A methionine sits on a helix of the DUF2795 domain-containing protein from Haloferax larsenii, a greasy side chain with an aspartate close by on either side. Two tyrosines and a histidine follow along the same helix, forming the core of the site that our 93-residue minibinder faces.

The target sequence: MKDAIKLSHLRAALQDISYPVERREAASAFDGVTVLMADGDADLGGLIRDCVTDEFADPMDLYYELHNAMPITALGEPGQSDGDA

The starting binder: SKEEIREIAERIKALTYKLYDKGYISEETRDKMLNLADETVKVAGKKVKAKKALMQLLKIVRDVAKAHGVEDPVIKEIGNEIMDALDVVLADQ

The structures and outcomes here are all computed rather than measured, so read every change in binding as a prediction.

At the start, binder helix 3 runs across the target from Met60, past Tyr63, Tyr64 and His67, to Leu75. Helix 4 and the tail beyond it reach target Tyr63, Arg11, Ser8 and Leu7. Each step edits the best design so far, called the reference.

## Step 1: Helix 4 and the tail

With N80Y + L90I, the binder is predicted to bind about as strongly as the reference. Binder Asn80 has a backbone hydrogen bond to target Arg11, which tyrosine merely grazes. Ile90 preserves leucine's hydrophobic contacts with target Leu7 and Leu75 and adds Ser8. Neither edit is kept.

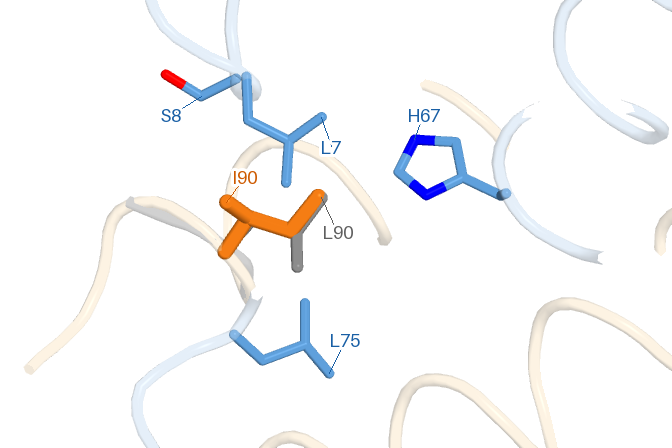
L90I, with the old side chain in gray, the new one in orange, and target Leu7, Ser8, His67 and Leu75 in blue. In every panel, a dashed line is a polar contact in that particular model; only those that persist from model to model count as bonds in the text.

## Step 2: Three nonpolar replacements

No effect on affinity is expected from V48P + R62I + A91L. Binder Ile62 gives up arginine's salt bridges to target Asp61 and Glu65, but stays against Tyr64 and reaches Met60. Pro48 still meets target Ile72, Leu91 finds target Leu7, and binder Lys47 lets go of target Leu75. New hydrophobic contact may offset the lost polar bonds. The reference stands.

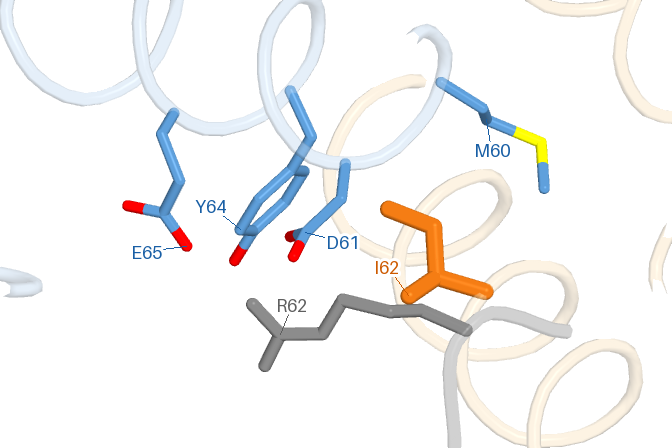
R62I beside target Met60, Asp61, Tyr64 and Glu65.

## Step 3: Two rings

The binder bearing K51H + V70Y is predicted to engage the target more tightly than the reference does. Binder Val70 reaches only target Asp58, whereas tyrosine spreads over Ala57, Asp58, Met60 and Asp61 and hydrogen-bonds to the last. A ring tipped with a hydroxyl plausibly suits this partly greasy, partly acidic patch.

Binder His51 keeps lysine's partners, target His67 and Leu75, while binder Arg62 loses its salt bridge to target Asp61. Both edits carry forward and share the credit.

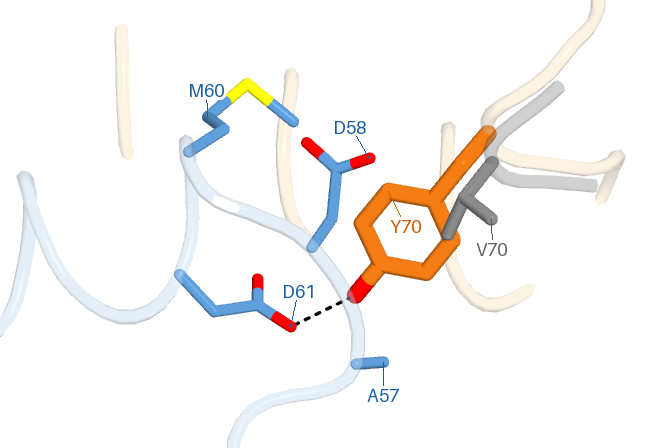
V70Y with target Ala57, Asp58, Met60 and Asp61.

## Step 4: Opposite the target's arginine

Evaluated next, K46R + D84Y + L86I gives a binder computed to match the reference. Replacing binder Asp84 removes a salt bridge to target Arg11, and binder Asn80 loses its hydrogen bond there too, suggesting that these links are dispensable. Ile86 rests on target Tyr63 as leucine does, and binder position 46 has no lasting partner either way. The edits are dropped.

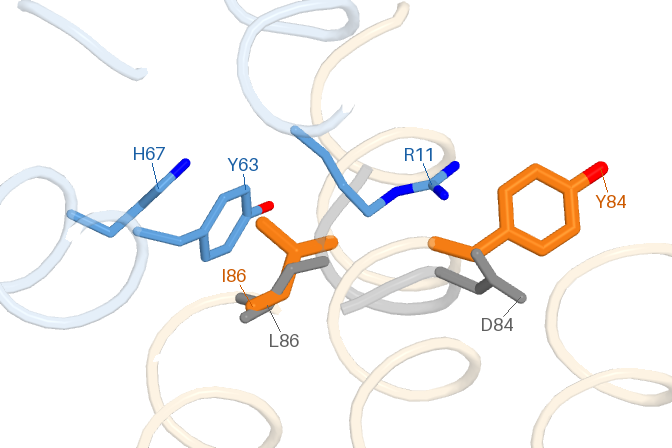
L86I and D84Y near target Arg11, Tyr63 and His67.

## Step 5: Two tyrosines and an isoleucine

The predicted effect of K46Y + R62Y + M83I on affinity is detrimental. Binder Tyr62 cannot keep the salt bridge to target Glu65, and Tyr46 finds no partner. Ile83 loses methionine's contact with target Met60 and its backbone hydrogen bond to target Tyr63. Binder Val61 also leaves Met60.

Since step 2 tolerates losing Arg62, thinner coverage of Met60 is a plausible cause, though tyrosine's bulk could contribute. The reference stays.

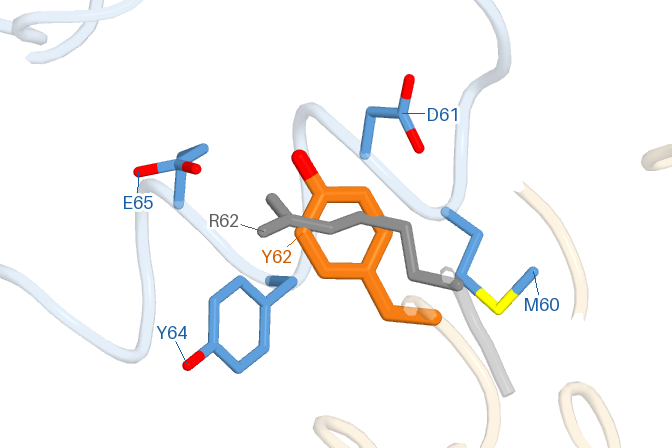
R62Y among target Met60, Asp61, Tyr64 and Glu65.

## Step 6: Two lysines and a leucine

The binder bearing K47I + K59Q + L86I is modelled as holding the target more tightly than the reference does. Binder Ile47 settles against target Leu75, a natural hydrophobic partner that Lys47 only brushes in the reference. Gln59 adds a hydrogen bond to target Tyr64, and binder Arg62 regains its bridge to target Asp61 while reaching Met60.

Ile86 still meets target Tyr63 and is part of the neutral step 4, so the lysine replacements seem the likelier contributors. All three edits are kept.

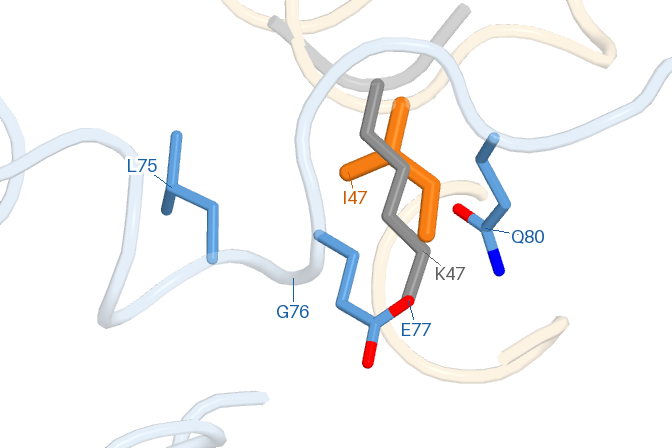
K47I near target Leu75, Gly76, Glu77 and Gln80.

## Step 7: Flexible side chains

With K46Q + I86M, predicted binding is about as strong as the reference's. Binder Met86 takes over the contact with target Tyr63, although binder Met83 loses its backbone hydrogen bond to that residue. Gln46, like lysine, has no steady partner. Position 86 appears to accept several hydrophobic shapes, and the reference is unchanged.

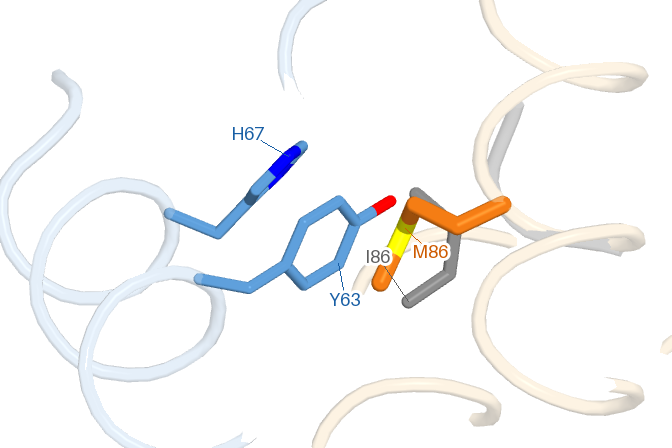
I86M beside target Tyr63 and His67.

## Step 8: Around the rim

The computed effect of K46S + K66R + A91P on affinity is beneficial. The edited residues' contacts explain little: binder Ser46 has no steady partner, Arg66 skims target Asp61, and Pro91 trades a faint touch on target Ser8 for others on Leu75 and Gly76.

Proline may stiffen the tail, where binder Asp92 gains a hydrogen bond to target Ser8. Meanwhile, binder Gln59 loses its bond to target Tyr64. This design becomes the reference.

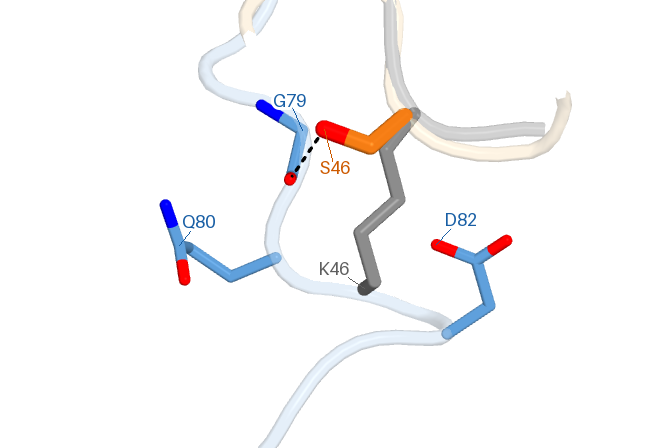
K46S with target Gly79, Gln80 and Asp82.

## Step 9: The middle of helix 3

The binder bearing M55F + L58H is predicted to engage the target far less tightly than the reference does. Both positions keep their neighbours: target Tyr64, His67 and Asn68 for Phe55, and target Met60, Tyr63 and Tyr64 for His58. However, binder Arg62 and Tyr70 both lose Met60.

A polar histidine may be costly in this hydrophobic spot, or the rigid phenylalanine may fit poorly. Both edits are discarded.

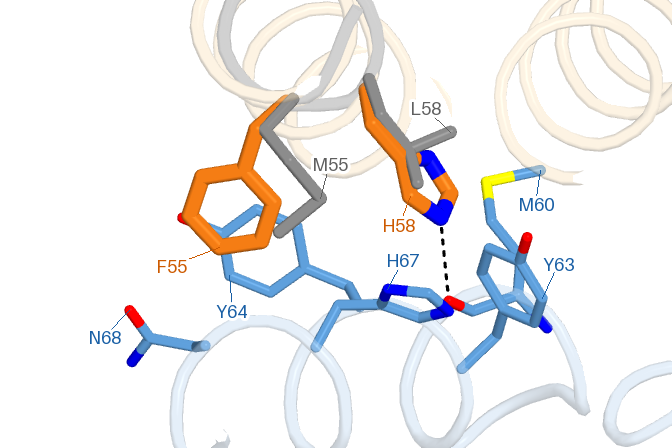
L58H and M55F against target Met60, Tyr63, Tyr64, His67 and Asn68.

## Step 10: Branched side chains

Evaluating L58V + R66I gives a binder expected to bind more weakly than the reference. Binder Val58 is hydrophobic but shorter than leucine, retaining target Met60 and Tyr64 while missing Tyr63. Ile66 loses only arginine's faint contact with target Asp61. An underfilled space at position 58 is the likelier explanation, and neither edit is kept.

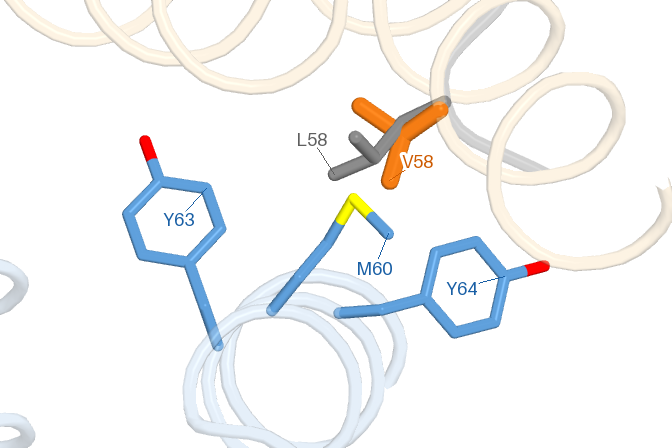
L58V facing target Met60, Tyr63 and Tyr64.

## Step 11: Redistributing bulk

The modelled effect of V48W + L58S + N80Q on affinity is strongly detrimental. Small, polar Ser58 retains only target Tyr64, giving up Met60 and Tyr63, and binder helix 4 makes new contacts with Tyr64. Trp48 extends from target Ile72 to Glu77, while Gln80 loses the backbone bond to target Arg11. Extra contact at the edge apparently cannot make up for a hollow centre. The reference holds.

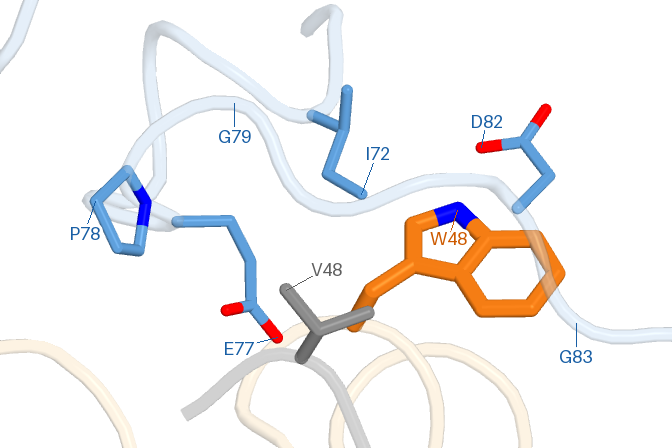
V48W near target Ile72, Glu77, Pro78 and Gly79.

## Step 12: Two starting residues return

The binder bearing Q59K + Y70V is computed to hold the target less tightly than the reference does. Binder Lys59 lies against target Tyr64 just as glutamine does. Val70, though, only grazes target Asp58, surrendering tyrosine's broad footprint and its hydrogen bond to Asp61. Binder Arg62 also loses packing against target Met60 and Asp61.

Together with step 3, this points to Tyr70 as valuable, without isolating it. Gln59 and Tyr70 stay.

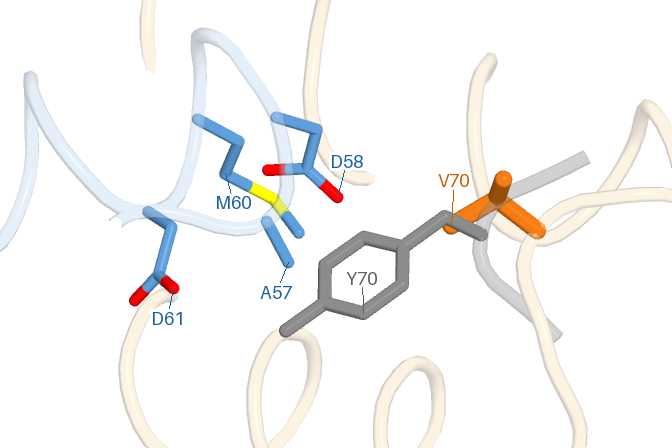
Y70V with target Ala57, Asp58, Met60 and Asp61.

## Step 13: The centre and two loops

With G45I + L58F + D92E, the binder is predicted to bind far more weakly than the reference. It shifts on the target, and Phe58 touches only target Tyr64, perhaps because the ring is too large for leucine's place. Binder Glu92 loses aspartate's contacts with target Lys6 and Ser8, and Ile45 loses glycine's light touch on target Ser81 and Asp82. Nothing carries forward.

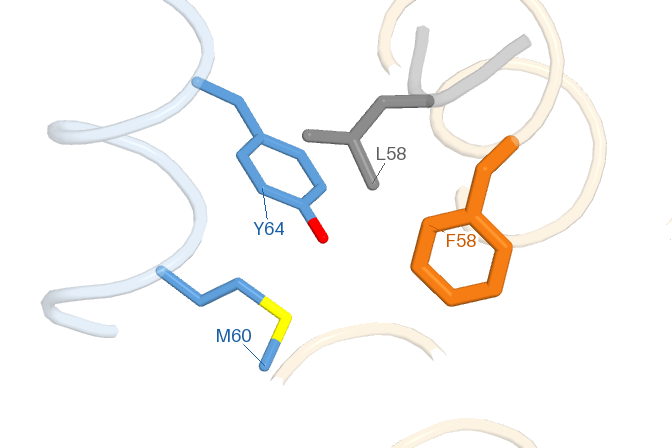
L58F near target Met60 and Tyr64, with the old binder laid onto the new pose.

## Step 14: Two phenylalanines and an arginine

The expected effect of V48F + Y70F + G79R on affinity is strongly detrimental. Without the hydroxyl, binder Phe70 loses the hydrogen bond to target Asp61 and retains only Ala57 and Asp58. Arg79 presses against target Met60, which glycine scarcely reaches, and binder Val61 loses that contact.

Arg79 does form a salt bridge with target Asp58, and Phe48 adds a backbone hydrogen bond to target Glu77. Disruption around Met60 may outweigh both gains. The edits are dropped.

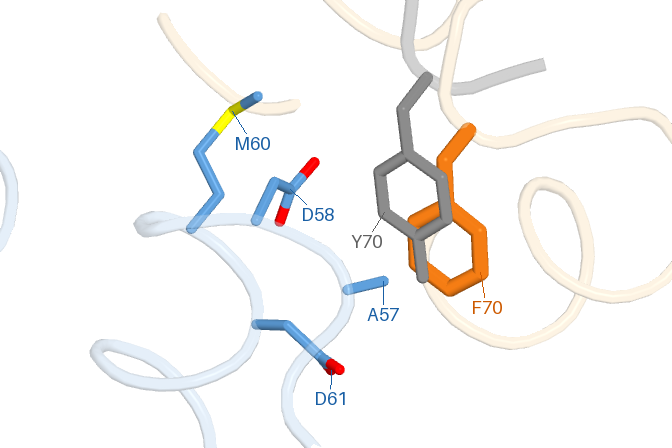
Y70F beside target Ala57, Asp58, Met60 and Asp61.

## Step 15: Nonpolar edits on both helices

The binder bearing H51F + L58I + G79L is predicted to engage the target far less tightly than the reference does. Binder Phe51 stays against target His67 and Leu75 but cannot supply histidine's hydrogen bond. Ile58 keeps all of leucine's partners, so its contacts reveal no fault.

Leu79 moves onto target Met60 and binder Val61 again loses it, hinting that position 79 has little room for a side chain. The reference remains.

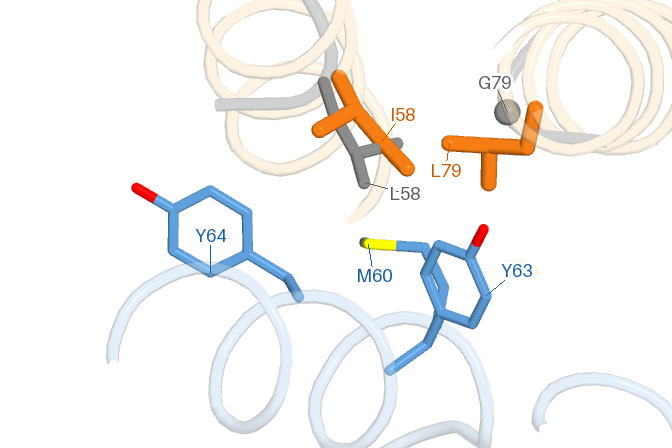
L58I and G79L around target Met60, Tyr63 and Tyr64.

## Step 16: Two alanines

With V43A + L90A, computed binding is weaker than the reference's. Binder Leu90 spans target Leu7, Ser8 and Leu75, whereas alanine reaches only Leu7. Gains nearby, including a salt bridge from binder Asp87 to target Arg11, apparently do not compensate. Binder position 43 has no steady target contact, though trimming it could affect the fold. Neither edit is kept.

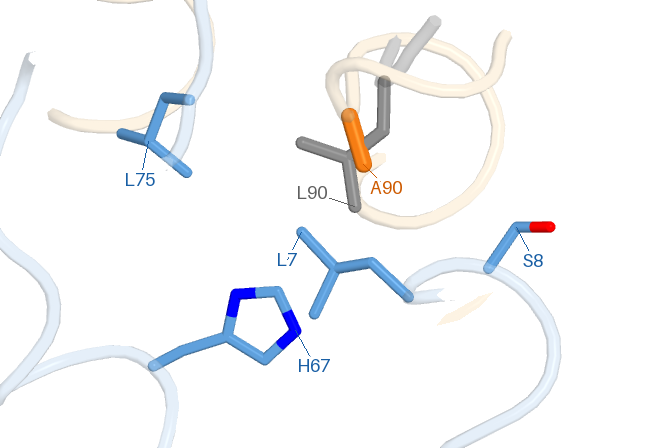
L90A with target Leu7, Ser8, His67 and Leu75.

## The resulting design

The best design comes from step 8 and carries K46S + K47I + K51H + K59Q + K66R + V70Y + L86I + A91P. It is predicted to bind far better than the start, with a confidently modelled interface.

Its sequence: SKEEIREIAERIKALTYKLYDKGYISEETRDKMLNLADETVKVAGSIVKAHKALMQLLQIVRDVARAHGYEDPVIKEIGNEIMDAIDVVLPDQ

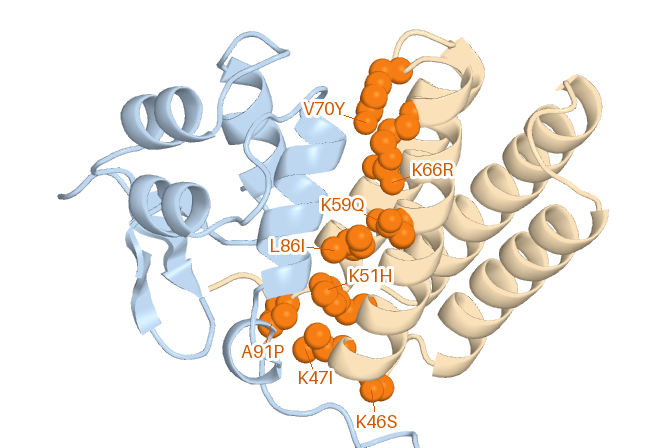
The final complex, with the target in pale blue, the binder in pale orange, and side chains changed from the start as orange spheres.

## What this target wants

The predictions favor a close hydrophobic fit around target Met60, Tyr63 and Tyr64, supplied by binder Met55, Leu58, Val61 and Met83. Leucine looks especially important at 58: every design replacing it fares worse, although each carries other edits too.

Around that core, they favor rings that can also hydrogen-bond, with Tyr70 facing target Asp61 and His51 facing target His67. Aliphatic side chains at binder positions 47 and 90 cover target Leu75, and another at 86 meets target Tyr63. The salt bridges from binder Arg62 and Asp84 appear more negotiable.

The modelled results argue against changing the size, shape or polarity of binder Leu58, adding bulk at Gly79, removing Tyr70's hydroxyl or shrinking Leu90. Above all, they discourage gaining contacts at the rim at the cost of the packing around target Met60.